# Designing a nanobody against an AlpA family transcriptional regulator

Target, an AlpA family transcriptional regulator from Pseudomonadota: MNPSNSGAPAQRESFLRLPAVEQQTGLKKSAIYAGAKVGRFPQPVRLSRRCVVWRDSEIQQWIAERVAASQAPNATNSGAMLK

Starting nanobody (numbered sequentially, like the target): QVQLVESGGGLVQAGGSLRLSCAASGLTVSNYNVGWFRQAPGKEREFVAAILRNGGTLYADSVKGRFTISRDNSKNTQYLQMNSLKPEDTAVYYCAAWRLPPGGGGYIEAYWGQGTQVTVSS

Predicted starting complex, target first:
């Protein structure tokens, strides 16, 4: 039985492989690596010579930061597309 | 129609606490990532805290350890408990809900509240 959160934020870290990162962000491999190279996207973590992953928390933070930048100019509170 | 309504803002002395609430209608908060953003005058809107659909939480480094986000699905409401407030926390606080639509495509569905002012006096 896993302990439940007792009111403080839980500190959990999951790792995402490239296909999951592509799915969650909508970016393709080339954009992900290009962004990481210039510091505009989270850095990958090398688990082995052939296994590269991303921290889920960093991917979700990147998504949240893009939401912050998406300031919808519309007066109605409708969904906004962000590239 | 989606509405997000913030409440709980106000004036507080440094070191004090406030609890913000964000009641949602027109969406079910458990289907979205939900959270808080803030904007001080003359600054860009910045991320503060989120609770993800899977229950995970995220915090900006500047608020980590002082702010706690939570969600009550039965009330369709999210909360931000803000402790140890500093003058630098002064801003309009916006609640938001967002998700990637099914099928991807590089866009984010997002909804915003109208904001509540938090002012921390020294």
């Amino acid at each position: 039985m896993n302990p439940s959160n007792s009111g403080a934020p839980a500190q959990r870290e999951s790792f995402l492989r490239l296909p999951a990162v592509e799915q969650q962000t909508g970016l393709k491999k080339s954009a992900i690596y290009a962004g990481a190279k210039v510091g505009r996207f989270p850095q990958p973590v090398r688990l082995s010579r052939r296994c590269v992953v991303w921290r889920d928390s960093e991917i979700q933070q990147w998504i949240a930061e893009r939401v912050a930048a998406s300031q919808a100019p519309n007066a109605t509170n409708s969904g906004a597309m962000l590239k | 129609q989606v509405q997000l309504v913030e409440s709980g803002g106000g004036l507080v002395q440094a070191g004090g606490s406030l609890r913000l609430s964000c009641a949602a209608s027109g969406l079910t908060v458990s289907n979205y990532n939900v959270g808080w953003f803030r904007q001080a005058p003359g600054k860009e809107r910045e991320f503060v805290a989120a609770i993800l659909r899977n229950g995970g939480t995220l915090y900006a480094d500047s608020v980590k350890g002082r702010f706690t986000i939570s969600r009550d699905n039965s009330k369709n409401t999210q909360y931000l408990q803000m402790n140890s407030l500093k003058p630098e926390d002064t801003a309009v606080y916006y609640c938001a809900a967002w998700r990637l639509p099914p099928g991807g495509g590089g866009y984010i569905e997002a909804y915003w509240g109208q904001g509540t002012q938090v002012t921390v006096s020294s």

All structures and binding effects described here are computed estimates that only experiments could confirm.

## The CDR2 and CDR3 loops

Problem: What happens when the nanobody's glycine 56, in CDR2, is mutated to methionine?

Solution: The mutation is predicted to improve binding. Glycine makes no lasting contact, whereas methionine reaches Ser57 on a target helix. Its long, flexible side chain probably covers surface that glycine leaves exposed. This variant replaces the starting design as the reference.

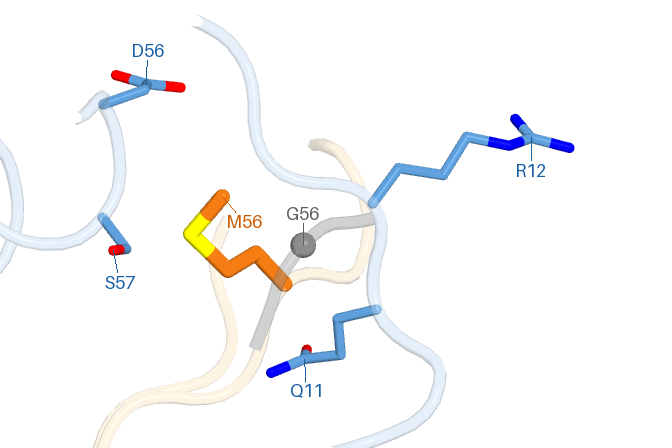
Glycine 56 to methionine near target Gln11, Arg12, Asp56 and Ser57, with the old side chain gray, the new one orange and target residues blue. Throughout, dashed lines are the polar contacts of just the one model drawn; the text follows the consensus of the predictions, so the two can differ.

Problem: How does CDR3 respond to mutating glycine 104 to glutamate and tyrosine 107 to glutamate?

Solution: The modelled interface deteriorates, so the reference stays. Position 104 loses its faint contact with target Gln23, while Glu107 still lies against target Met81. The nanobody repositions, and its Phe37 and Trp112 gain contacts with target Ala64 and Gln71, respectively. Neither mutation can be blamed individually.

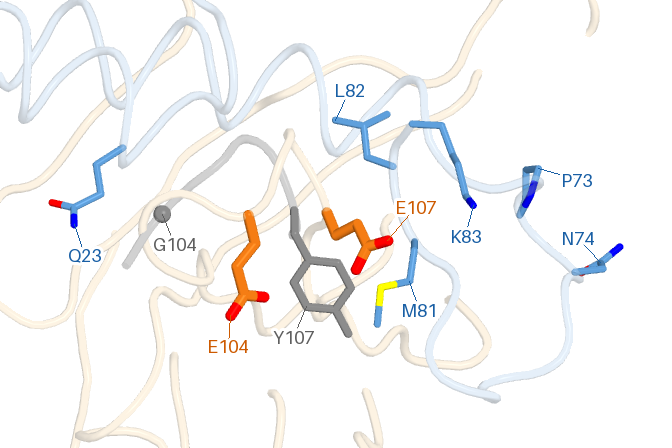
Glycine 104 to glutamate and tyrosine 107 to glutamate, with target Gln23, Met81, Leu82 and Lys83.

Problem: What does mutating glycine 103 to proline do in the same loop?

Solution: Predicted binding is essentially unchanged. Like glycine, the more rigid proline only grazes target Gln23. The backbones of nanobody Pro101 and Pro102 gain hydrogen bonds to that glutamine, without evident benefit. The mutation is not kept.

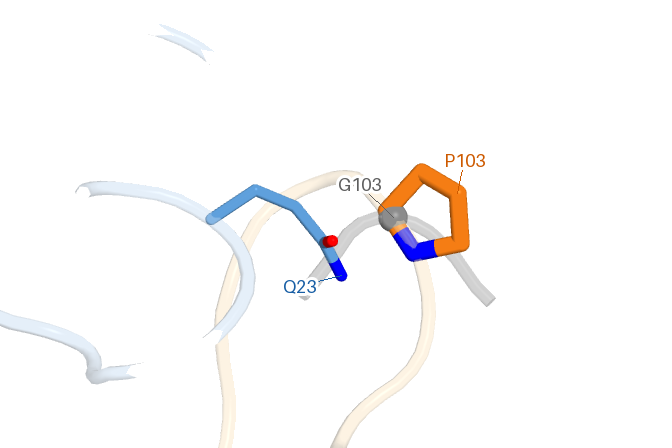
Glycine 103 to proline beside target Gln23.

## Around the target helix from Asp56 to Ala68

Problem: What follows from mutating leucine 58 to isoleucine in CDR2 and alanine 110 to valine in CDR3?

Solution: Together they are expected to help, and both enter the reference. Leu58 lies against target Ser57 and Gln60, whereas isoleucine meets Gln60 and Gln61. Ala110 only brushes target Ala75 and Asn77, but valine reaches Val67 on the helix. Pairing these nonpolar side chains is a plausible gain, although the mutations' contributions cannot be separated.

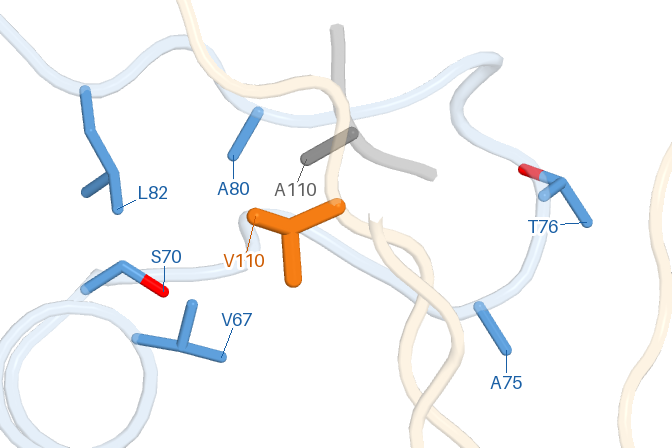
Alanine 110 to valine, with target Val67, Ser70, Ala75, Ala80 and Leu82.

Problem: How does the nanobody fare with asparagine 33 to tryptophan in CDR1 and tyrosine 111 to phenylalanine in CDR3?

Solution: This pair is predicted to impair binding severely and is discarded. Trp33 rests against and hydrogen-bonds to target Gln60, which asparagine hardly reaches. However, Phe111 loses tyrosine's contact with target Asn77, and nanobody Met56 loses one with target Asp56. Tryptophan's bulk might disturb neighbouring CDR2, or the missing tyrosine hydroxyl might matter beside a polar loop.

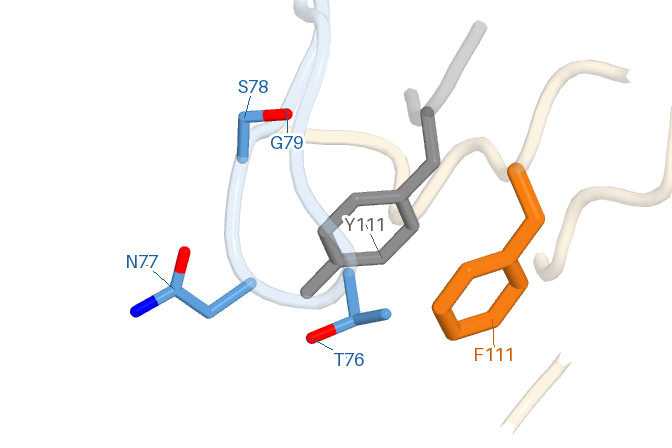
Tyrosine 111 to phenylalanine, with target Thr76, Asn77, Ser78 and Gly79.

Problem: What if CDR3 carries glycine 104 to serine and valine 110 to glutamine?

Solution: The combination is expected to hurt, and the reference stands. Ser104 loses glycine's light touch on target Gln23. Gln110 exchanges valine's contact with target Val67 for a hydrogen bond to target Ser70. As the nanobody settles differently, its Trp112 loses a hydrogen bond to that serine, and its Met56 leaves target Asp56. Giving up nonpolar contact at 110 may be costly, though Ser104 could also contribute.

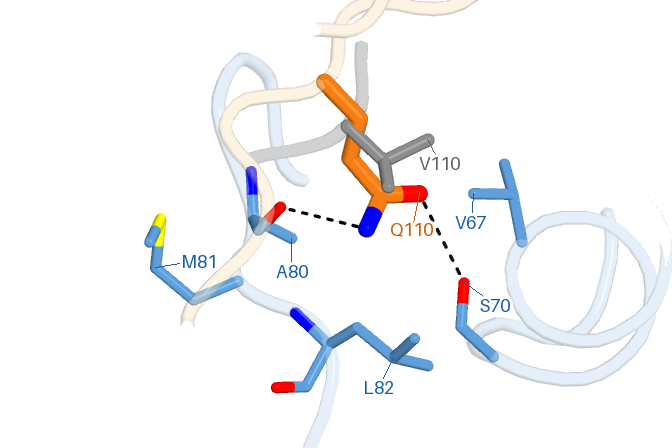
Valine 110 to glutamine, with target Val67, Ser70, Ala80 and Leu82.

Problem: What is the effect of leucine 52 to isoleucine in CDR2 together with leucine 100 to proline in CDR3?

Solution: The modelled interface improves, making this variant the reference. Both positions keep their target partners, Gln60 for residue 52 and Gln24 for residue 100, while nanobody Asn54 gains a hydrogen bond to target Asp56. Isoleucine and proline restrict the backbone more than leucine does, so either might steady its loop.

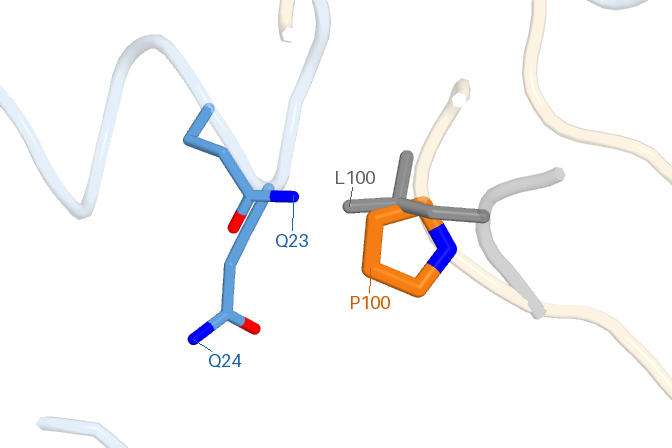
Leucine 100 to proline beside target Gln23 and Gln24.

## The target's tail and the neighbouring helix

Problem: What comes of mutating asparagine 31 to aspartate in CDR1 and tyrosine 107 to aspartate in CDR3?

Solution: Predicted binding holds roughly level, and neither mutation is kept. Position 31 has no persistent partner before or after. Tyr107 lies along Met81, Leu82 and Lys83 at the target's C-terminal tail, and aspartate gives up these contacts, which suggests they contribute little.

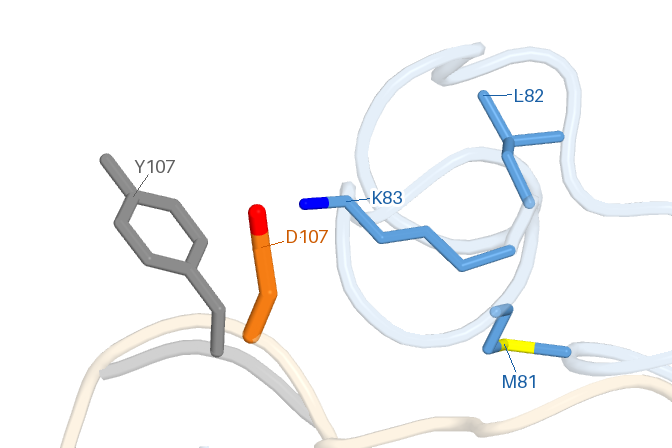
Tyrosine 107 to aspartate, with target Met81, Leu82 and Lys83.

Problem: How do methionine 56 to leucine in CDR2 and tryptophan 98 to tyrosine in CDR3 affect the design?

Solution: They make little predicted difference, so the reference remains. Methionine here touches target Gln11, Asp56, Ser57 and Gln60, and leucine keeps all but Gln60. Tyr98 retains tryptophan's contact with target Val67 and adds Ile63. Nanobody Phe37 and Phe47 also gain contacts with target Ala64 and Glu65, respectively. Each replacement preserves the general chemistry of its position, which may explain the tolerance.

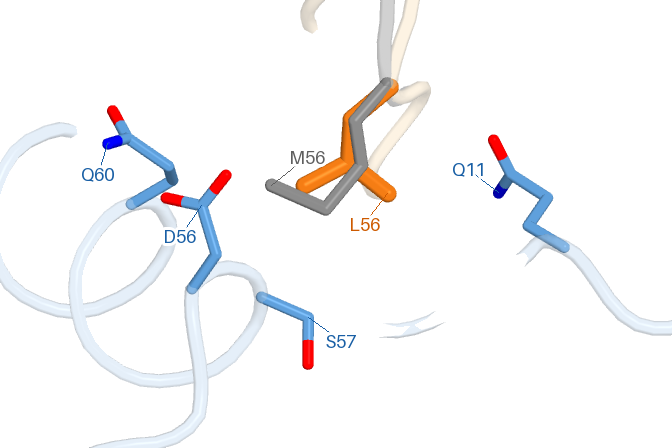
Methionine 56 to leucine, with target Gln11, Asp56, Ser57 and Gln60.

Problem: What does tryptophan 98 to tyrosine do by itself?

Solution: The modelled interface is about as good as before. Tyrosine again covers target Ile63 and Val67, where tryptophan meets Val67. Nanobody Ile108 gains a backbone hydrogen bond with target Ala80, and nanobody Tyr111 touches target Asn77. Either aromatic ring appears to suit this nonpolar patch, and the reference keeps tryptophan.

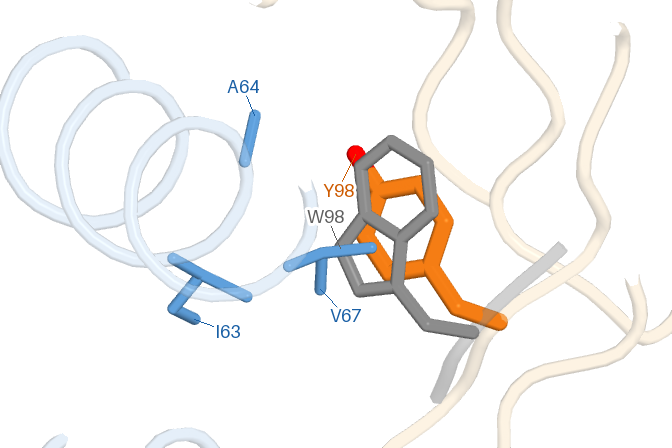
Tryptophan 98 to tyrosine, with target Ile63, Ala64 and Val67.

Problem: Where does pairing glycine 55 to proline in CDR2 with tyrosine 107 to leucine in CDR3 lead?

Solution: No clear change in binding is predicted, and the pair is set aside. Position 55 stays clear of the target, leucine loses tyrosine's tail contacts, and nanobody Asn54 loses its hydrogen bond to target Asp56. That bond therefore seems dispensable.

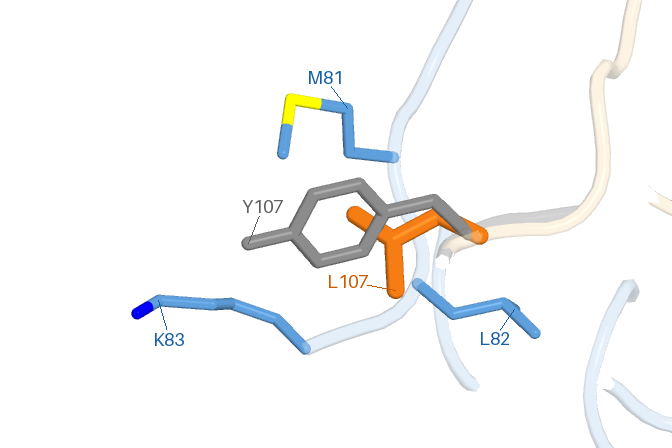
Tyrosine 107 to leucine, with target Met81, Leu82 and Lys83.

Problem: What happens with tyrosine 107 to aspartate alone?

Solution: It is expected neither to help nor to hurt, and is not adopted. Of tyrosine's tail partners, aspartate keeps only Met81, while nanobody Trp98 gains a contact with target Ala64. The aromatic ring at 107 appears unnecessary.

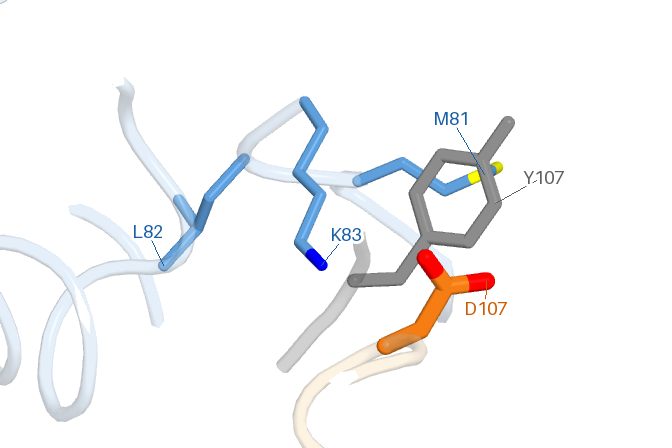
Tyrosine 107 to aspartate, shown with the target's Met81, Leu82 and Lys83.

Problem: How does CDR3 handle glycine 104 to aspartate with tyrosine 107 to glycine?

Solution: Computed binding stays much the same, as does the reference. Position 104 lacks a stable contact in either form, and Gly107 merely skims target Met81 and Leu82. In this setting, the loop seems to need neither glycine at 104 nor a side chain at 107.

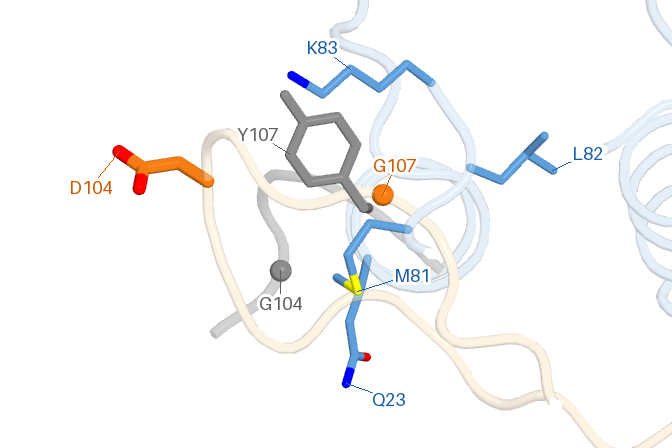
Glycine 104 to aspartate and tyrosine 107 to glycine, with target Gln23, Met81, Leu82 and Lys83.

Problem: What about mutating tyrosine 107 to threonine?

Solution: This is predicted to be neutral and is not carried forward. The small, polar threonine retains none of tyrosine's contacts. A chain end is often mobile, which could explain why touching this one earns so little.

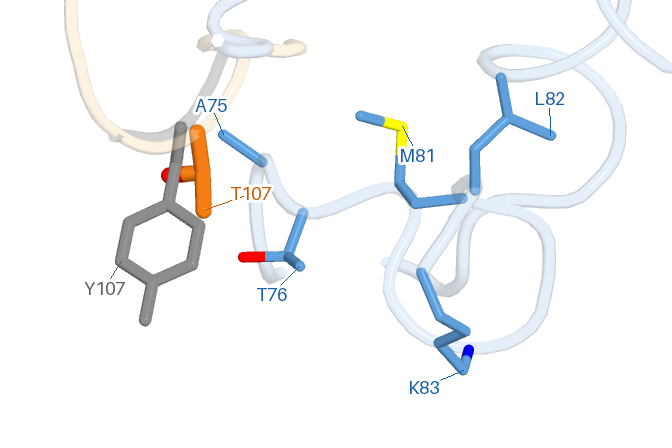
Tyrosine 107 to threonine, with target Ala75, Thr76, Met81, Leu82 and Lys83.

## CDR2 and the CDR3 contact with the tail

Problem: What results from tyrosine 59 to serine in CDR2 plus tyrosine 107 to tryptophan in CDR3?

Solution: The modelled interface neither improves nor deteriorates appreciably. Position 59 remains at the fringe of target Gln61, so its ring probably adds little. Tryptophan leaves tyrosine's tail partners and only brushes target Gly79. The reference is retained.

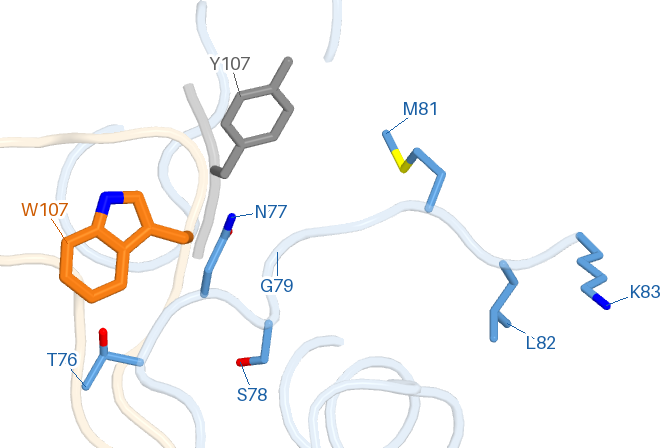
Tyrosine 107 to tryptophan, with target Gly79, Met81, Leu82 and Lys83.

Problem: How does methionine 56 to arginine fare alongside tyrosine 107 to tryptophan?

Solution: The variant is predicted to impair binding and is dropped. Arginine keeps contact with target Asp56 and Ser57, forms salt bridges with Glu13 and Asp56, and hydrogen-bonds to Ser14 and the Arg12 backbone. It loses methionine's contacts with target Gln11 and Gln60. Trp107 moves to target Gly79 and Ala80, and nanobody Tyr111 gains target Asn77. Because position 107 tolerates so much, arginine is the likelier cause: its new bonds may not repay the cost of stripping water from charged groups.

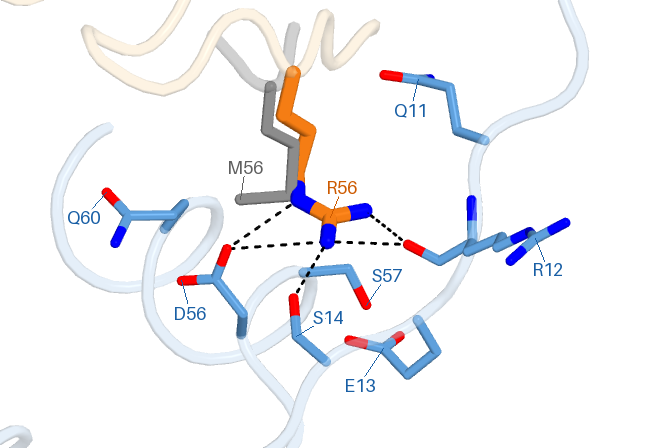
Methionine 56 to arginine, with target Gln11, Arg12, Glu13, Ser14, Asp56, Ser57 and Gln60.

Problem: What do tyrosine 59 to phenylalanine and tyrosine 107 to tryptophan do together?

Solution: Expected binding matches the reference closely, and neither mutation is retained. Phe59 grazes target Gln61 as tyrosine does, while Trp107 keeps target Met81 and Leu82 but loses Lys83. Neither tyrosine's hydroxyl seems important.

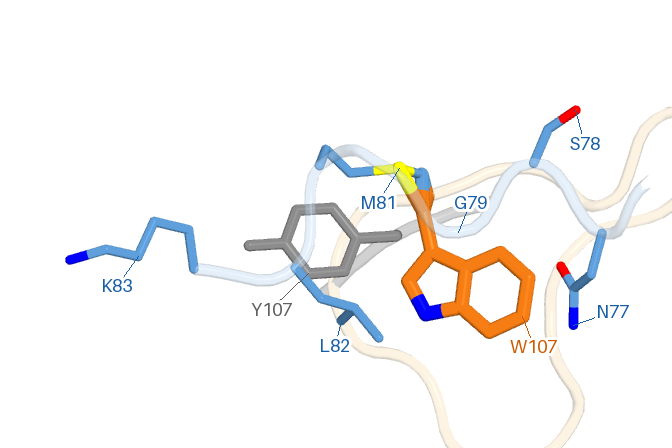
Tyrosine 107 to tryptophan, with target Asn77, Gly79, Met81, Leu82 and Lys83.

## The whole interface

The best design combines leucine 52 to isoleucine, glycine 56 to methionine, leucine 58 to isoleucine, leucine 100 to proline and alanine 110 to valine. It is predicted to bind far better than the starting nanobody, with moderate confidence in the modelled interface.

Final sequence: QVQLVESGGGLVQAGGSLRLSCAASGLTVSNYNVGWFRQAPGKEREFVAAIIRNGMTIYADSVKGRFTISRDNSKNTQYLQMNSLKPEDTAVYYCAAWRPPPGGGGYIEVYWGQGTQVTVSS

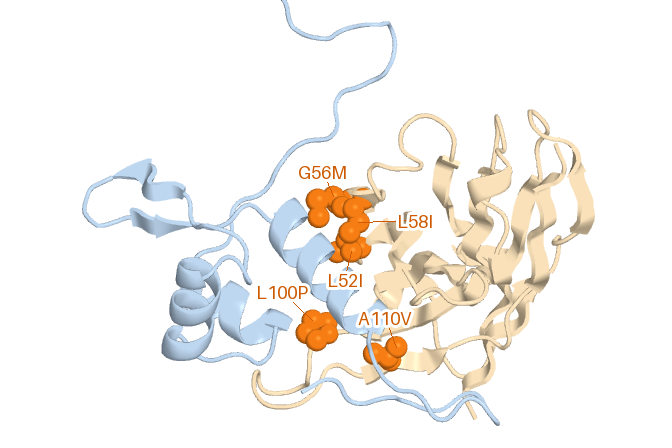
The final complex, with the target pale blue, the nanobody pale orange and side chains that differ from the start as orange spheres.

The predictions favor covering the target helix from Asp56 to Ala68 with largely nonpolar side chains. At its beginning, the nanobody does well with methionine or leucine at 56 and isoleucines at 52 and 58, near target Ser57, Gln60 and Gln61. Around target Val67, the models favor valine at nanobody position 110 and accept tryptophan or tyrosine at 98. The unmutated framework residues Phe37, Phe47 and Trp112 also line this helix, while nanobody Pro100 meets target Gln24. Only Met56 shows a predicted gain in isolation; the other retained mutations arrive in pairs.

Nanobody positions 59 and 107 accept varied side chains without predicted benefit. The combinations to avoid are Trp33 with Phe111 above all, then Glu104 with Glu107, Ser104 with Gln110, and Arg56 with Trp107. In these models, new hydrogen bonds and salt bridges are no reliable substitute for nonpolar contact with the helix.